Q: The target is a bacterial DUF2693 domain-containing protein: MKQKKRPASQTEAMKLRWKKRIVFEKGYTEMCAEWMAERLEALTDHLQYGHAAIAYQKQNGDFKLVKATLIYYEAEFHKKYDPTQIEGAVVYWNVDEQRWTTFQMENFMEWRPIV

The starting nanobody, numbered sequentially along its chain, is: EVQLVESGGGVVQPGGSLRLSCAASGFKSKLGSQYWYRQAAGIERELIAAIYIDGSTWYVDSVKGRFTISRDNSENTMYLQMNSLRAEDTGLYYCARRHVELDGAEVSDKEIWGQGTLVTVSS

In silico complex, binder last:
């Protein structure tokens, strides 16, 4: 059972902003960008409680597959994680590299949970 | 202002033990990755031990089994327990720590250093 989330209207507004950004930055179809925004919302929810494998493309075109989490976010930055504040860069803890870094949401490809 | 101060260095006989401390001040996070380095005369600094945000540790082979890194988050202090000391362990020991800040969407990740504490292992 997931913890209490933000209001549904706020979630839908967030995903709409993400979809618009993805269309603007990549020129993807509205349907593709909507799917990406849905997957990203689910990812940001999962990362707050667990680990994920995330595939994304770097700016130079290289494929990257990372093990990521946000479970340390509140302790590190002294504020609760709020995905509605994401404008483009999605911050995550890279488990293998042992550092905080980002990817741009429009470069997102897919994710899967890690147990 | 963030600051690291090492202490606990000194002169010790081969086979002896020392415990180094690294006191941190001004850091908001208690979980940042923390490191011990050493520098012998005429040699580059060498990373010898690390403790990471998730609590996992790493040691260079030359100190495995003899040195133990630990931290006390309530005291904002990291330690290096050095046992079975050898002459080649002589050097200046530095602590270092990652200082991470978010500035909007930008991640700032800096390495902060202490000034070092001298360890001399001699007969």

A: All structures here, and all gains, losses and neutral effects, are computed rather than measured.

Q: Is the first trial, Y52->H, D54->M and V107->M in the binder, neutral for binding?

A: No, it is predicted to be detrimental. Originally, Y52 and D54 in CDR2 rest against target Q98 and Y72 respectively, and V107 in CDR3 against target W100. The variant cannot be placed reliably, so its contacts are unknown.

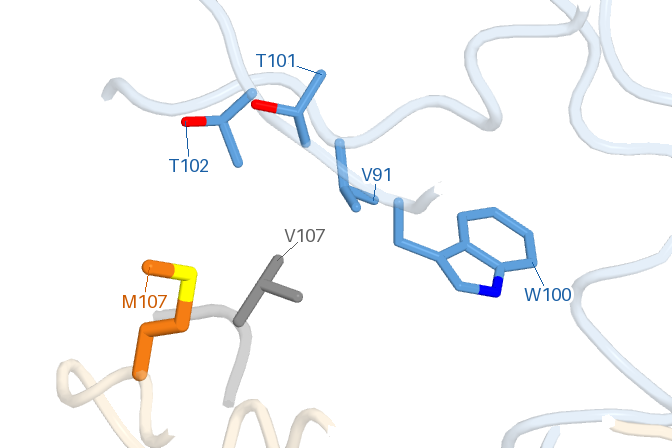
V107->M is overlaid on the earlier pose near target V91 and W100, with the old side chain gray, the new orange and target residues blue. Each close-up shows one of several predicted models, with close polar atoms joined by dashes; the text counts only contacts that most of the models share.

Q: Do Y52->D and D54->N leave binding intact?

A: No, they impair predicted binding, and no dependable pose emerges. Aspartate removes the aromatic ring lying against target Q98, while asparagine removes a charge beside target Y72. Either could matter.

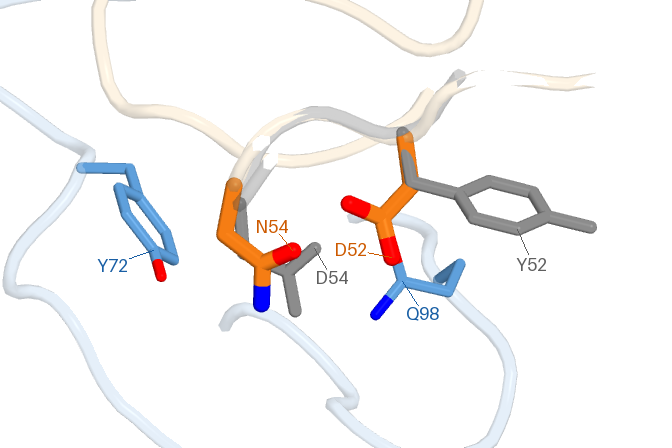
Y52->D and D54->N are overlaid on the earlier pose beside target Y72 and Q98.

Q: How do K28->T and L31->V alter the interaction?

A: The predicted interaction is enhanced, and this variant becomes the incumbent. In CDR1, T28 gives up lysine's packing against target H78 but keeps the backbone hydrogen bond to it. V31 retains leucine's contact with target A75 and adds E76. Shorter, branched side chains may fit this helix end better, though neither substitution is isolated.

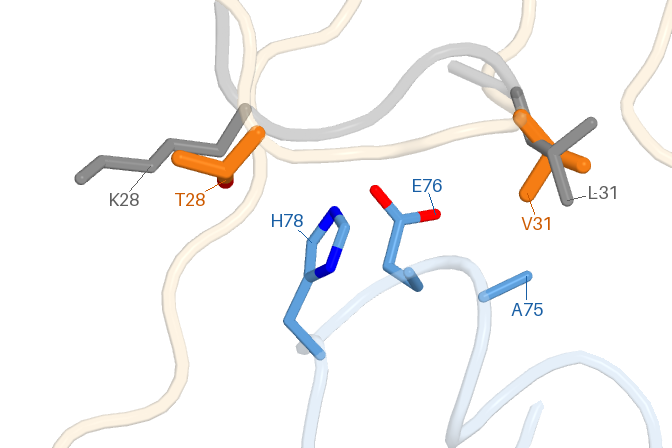
K28->T and L31->V are shown with target A75, E76 and H78.

Q: If the incumbent acquires S29->F, I53->V and V107->L, which way does binding move?

A: Sharply downward, by prediction, with no trustworthy pose. Phenylalanine lacks the hydroxyl that suits S29 to hydrogen bonding with target E76, and valine shortens a side chain nestled against target Y72 and W93. Leucine also changes the shape presented to target W100, so the cause may be shared.

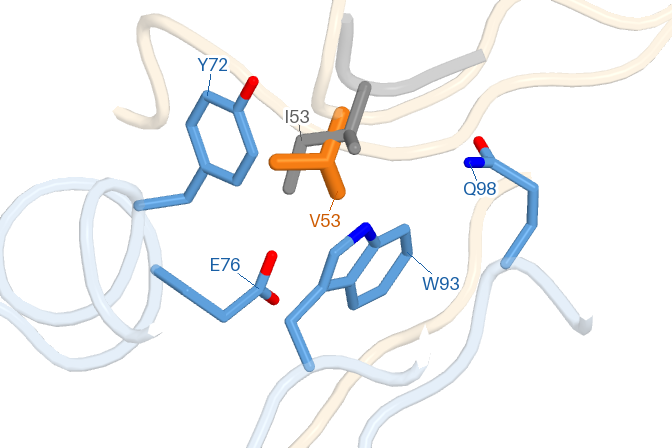
I53->V is shown with target Y72, E76, W93 and Q98.

Q: Is S29->H with A105->W a neutral change?

A: No, it is predicted to be very detrimental. The serine bonded to target E76 is replaced again, and a bulky indole replaces an alanine that only grazes target A89 and T102. Crowding is plausible, but the pose is too uncertain to tell.

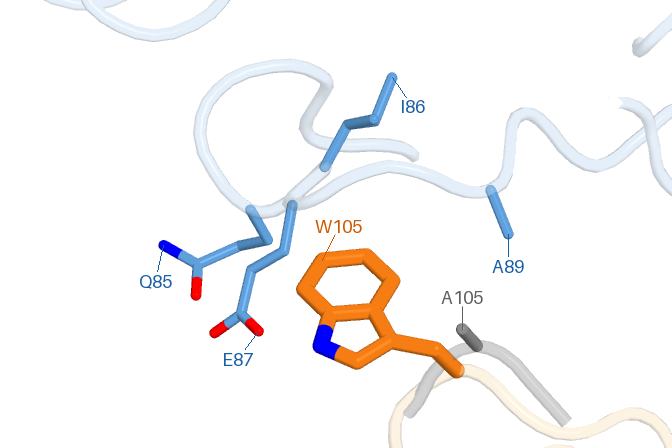
A105->W appears near target Q85, I86, E87 and A89.

Q: Do T28->K and V100->P leave binding intact?

A: Yes, predicted binding is essentially untouched, and the incumbent keeps T28 and V100. The restored lysine only brushes target H78, without the backbone hydrogen bond. Proline keeps valine's contacts with target F77 and W100 and adds E76. A small loss and gain may cancel.

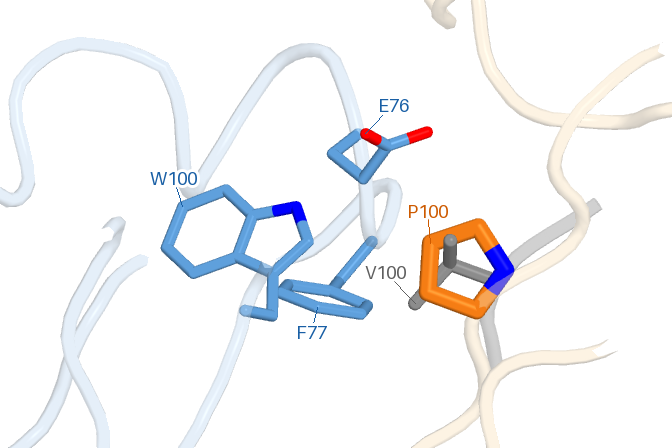
V100->P is shown with target E76, F77 and W100.

Q: What do V100->T and V107->Y do to the interaction?

A: The modelled interaction is diminished, and the variant's placement is unclear. Both valines lie against target W100, and V100 also meets target F77. Threonine's hydroxyl may suit this aromatic patch poorly, or tyrosine may be too large.

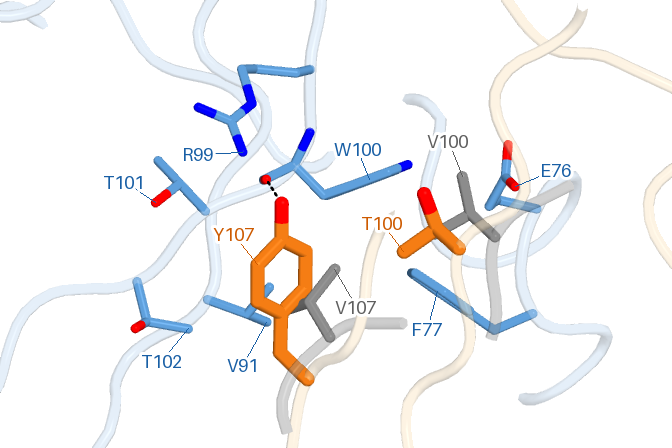
V100->T and V107->Y appear with target F77, V91 and W100.

Q: Suppose the incumbent takes T28->N, K30->L and I53->H. Where does binding go?

A: Far downward, the prediction says, with no settled pose. In the incumbent, T28 bonds through its backbone to target H78, K30 skims target A75, and I53 sits against target Y72 and W93. A more polar histidine beside those rings is one possible cause.

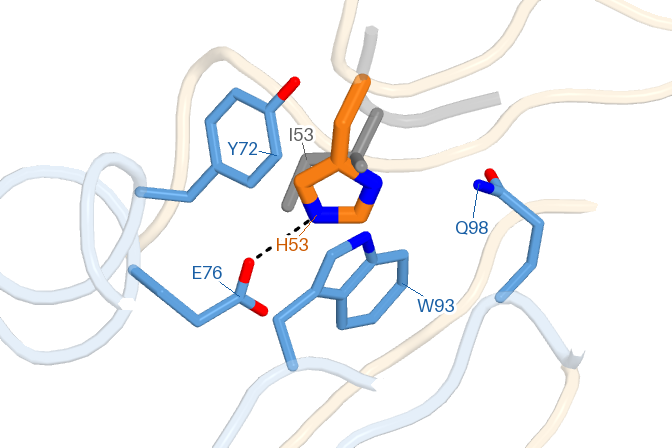
I53->H is shown with target Y72, E76, W93 and Q98.

Q: Are S29->R, Y52->T and V100->F neutral together?

A: No, they are computed to be detrimental. They replace the serine bonded to target E76, the ring against target Q98 and the valine against target F77 and W100. Without a reliable pose, the contacts cannot assign blame.

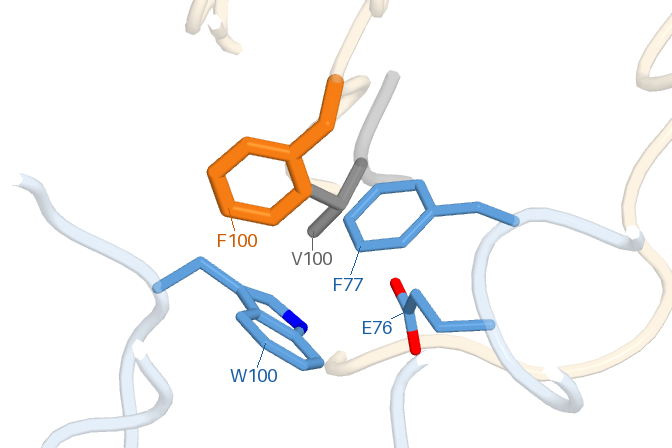
V100->F appears beside target E76, F77 and W100.

Q: Does binding stay intact with T28->S and S29->H?

A: No, predicted binding is impaired, and the new contacts are unresolved. T28's backbone bond to target H78 should be possible for serine too. Suspicion therefore falls more on position 29, where histidine may not reproduce serine's compact hydrogen bond to target E76.

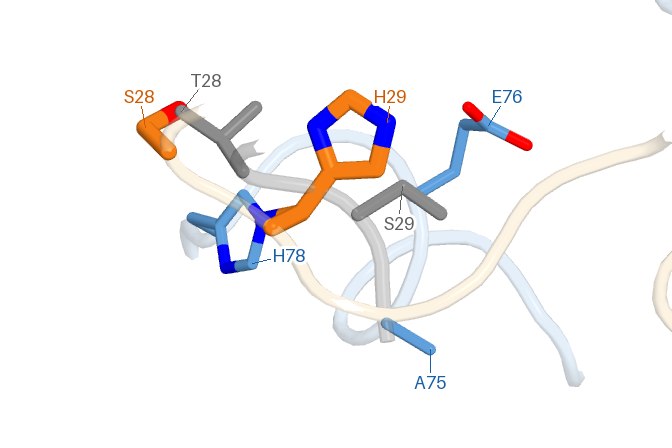
T28->S and S29->H are shown with target A75, E76 and H78.

Q: How do Y52->F and D109->K affect the interaction?

A: It is predicted to weaken, with no convincing pose. Phenylalanine keeps the ring beside target Q98 but drops the hydroxyl. D109 lightly touches target R99, so lysine there might repel the arginine.

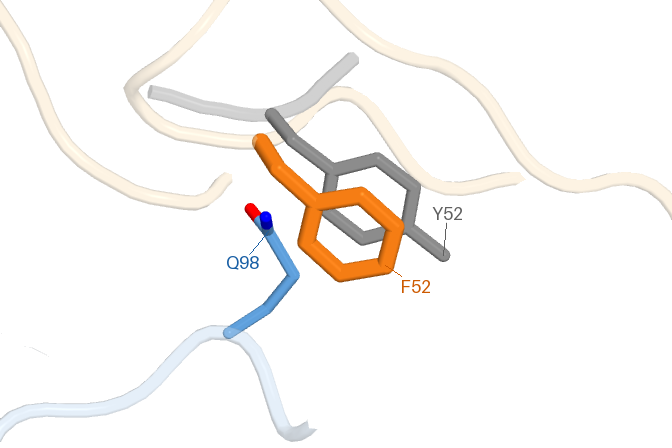
Y52->F appears beside target Q98.

Q: If the incumbent gains D54->S and V100->P, which direction does binding take?

A: Downward, in the prediction, and the pose is doubtful. Since proline against target F77 and W100 is tolerated alongside T28->K, altering D54's contact with target Y72 seems the likelier cause, though it is not isolated.

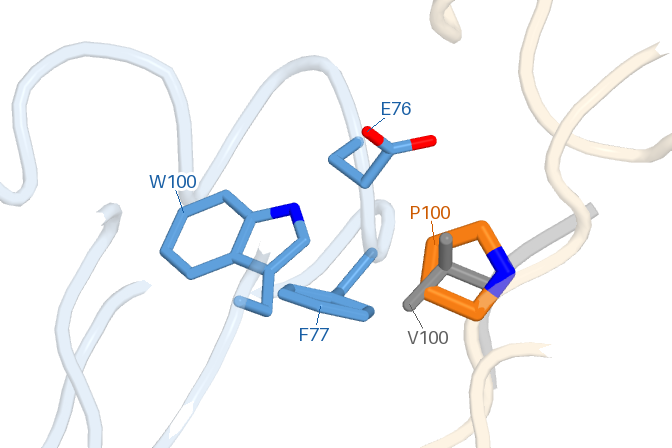
V100->P is drawn with target E76, F77 and W100.

Q: Is the combination of I53->Y, V100->F and E101->W neutral?

A: No, it is predicted to be highly beneficial, and all three substitutions pass into the incumbent. Y53 keeps isoleucine's contacts with target Y72 and W93 and adds hydrogen bonds to target E76 and W100. F100 keeps valine's contacts with target F77 and W100 and extends to E76, W93 and R99. W101, like the glutamate, only grazes target F77.

Elsewhere, binder S33 and E106 gain hydrogen bonds to target Q98 and T102 respectively, and V107 reaches target V91. Binder V31 and L102 lose their packing against target A75 and Y73. The rings at 53 and 100 plausibly fill the aromatic patch better, but no substitution earns sole credit, and V100->F also occurs in a losing trial.

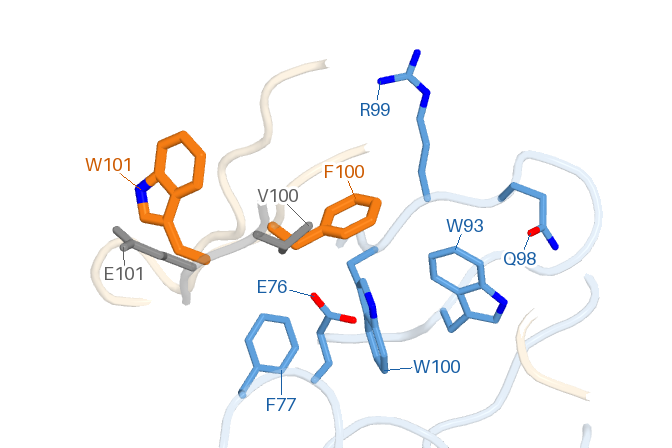
V100->F and E101->W are shown with target E76, F77, W93, R99 and W100.

Q: Do Y53->I, F100->P and D109->Q leave binding intact?

A: No, they severely impair predicted binding. Isoleucine still meets target Y72 and W93 but lacks tyrosine's hydrogen bonds, and proline no longer reaches target W93 or R99. The incumbent's salt bridge from D109 to target R99 gives way to a glutamine hydrogen bond with the backbone of target W100. Binder E106 also loses its bond to target T102. A new bond from binder R98 to the backbone of target Q98 apparently cannot compensate.

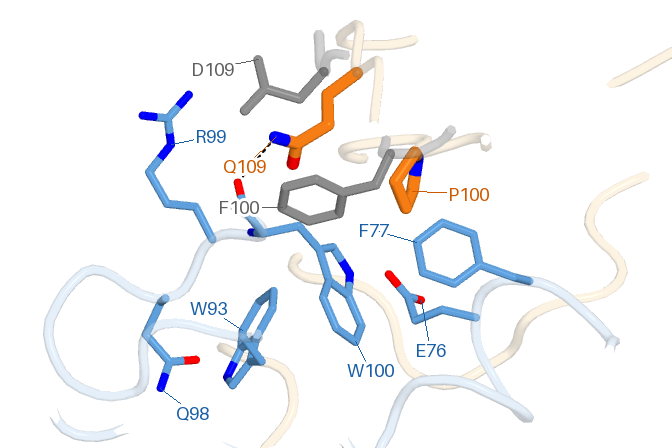
F100->P and D109->Q appear with target F77, W93, R99 and W100.

Q: How do V31->L, G32->N and L102->I change the interaction?

A: The computed interaction is greatly diminished, leaving no credible pose. V31 and G32 only brush target A75 and E76 respectively, while L102 leans on target F77 and K79. Larger CDR1 residues may crowd the helix, or isoleucine's branching may fit poorly.

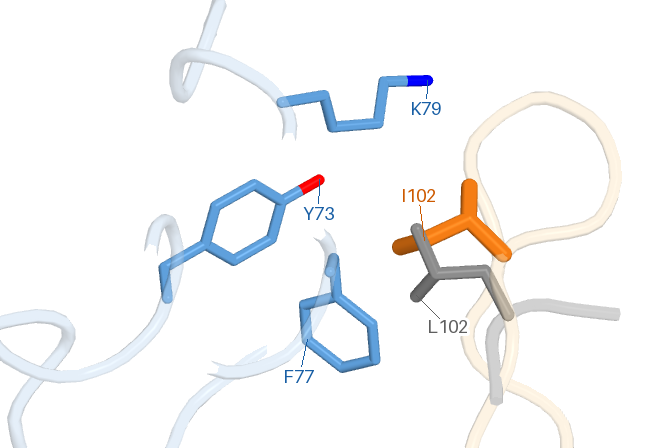
L102->I is shown with target Y73, F77 and K79.

Q: Were the incumbent to acquire G32->R and L102->I, where would binding move?

A: Steeply downward, by prediction, again with an uncertain pose. Like the previous trial, this replaces both the glycine near target E76 and the leucine against target F77 and K79. Glycine's smallness and flexibility, leucine's shape, or both may matter.

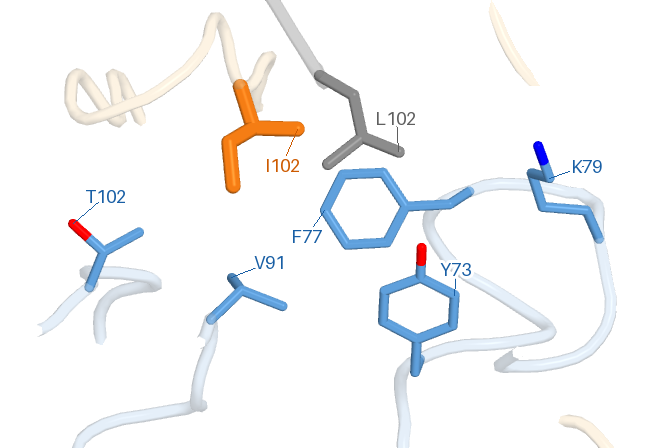
L102->I appears among target Y73, F77, K79, V91 and T102.

Q: Is F100->P with V107->L neutral for binding?

A: No, it is expected to be strongly detrimental, and the variant cannot be positioned with confidence. Proline removes the ring spanning target F77, W93 and W100, while leucine enlarges the side chain against target V91 and W100. Proline may pass for valine at position 100 yet be too small to replace phenylalanine.

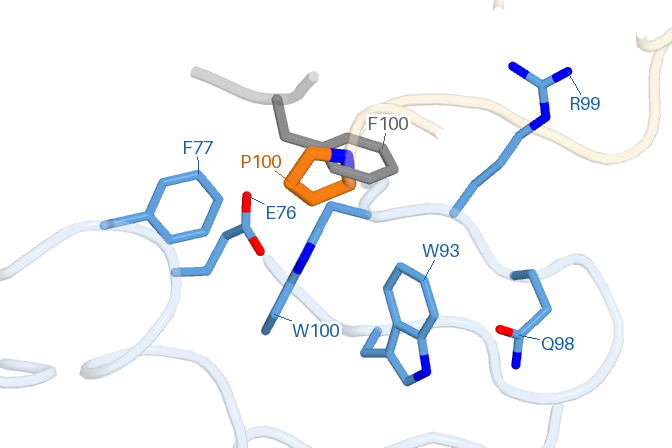
F100->P is overlaid on the earlier pose near target F77, W93 and W100.

Q: Which design is best overall?

A: The incumbent with K28->T, L31->V, I53->Y, V100->F and E101->W has a confidently modelled interface and is predicted to bind far better than the start: EVQLVESGGGVVQPGGSLRLSCAASGFTSKVGSQYWYRQAAGIERELIAAIYYDGSTWYVDSVKGRFTISRDNSENTMYLQMNSLRAEDTGLYYCARRHFWLDGAEVSDKEIWGQGTLVTVSS

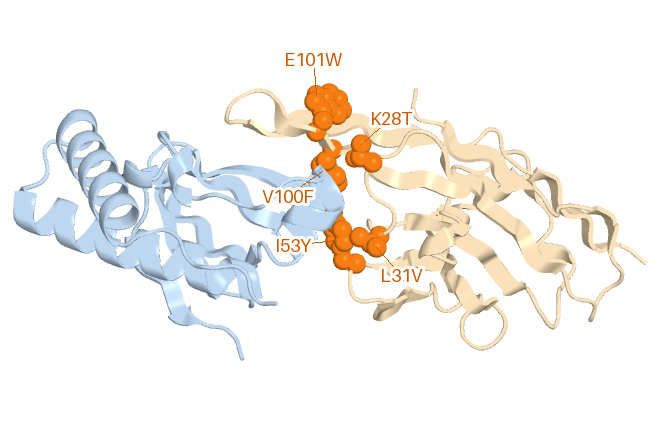
The whole final complex shows the target in pale blue, the binder in pale orange and side chains differing from the start as orange spheres.

Q: What does this target want from a binder?

A: The predictions favor aromatic side chains against its aromatic patch: tyrosine at 53, meeting target Y72 and W93 while hydrogen bonding to E76 and W100, and phenylalanine at 100, spanning target F77, W93 and W100. Binder L102 and V107 extend the hydrophobic contact.

Around that core, they favor compact residues at 28 and 31, serine at 29 for target E76 and tyrosine at 52 for target Q98. Binder S33 and E106 supply hydrogen bonds, and an acidic residue at 109 pairs with target R99.

They disfavor combinations that enlarge binder S29, G32, A105 or V107, replace Y52, D54, L102 or D109, or remove the rings at 53 and 100. Because every trial combines substitutions, each single-position preference remains an inference.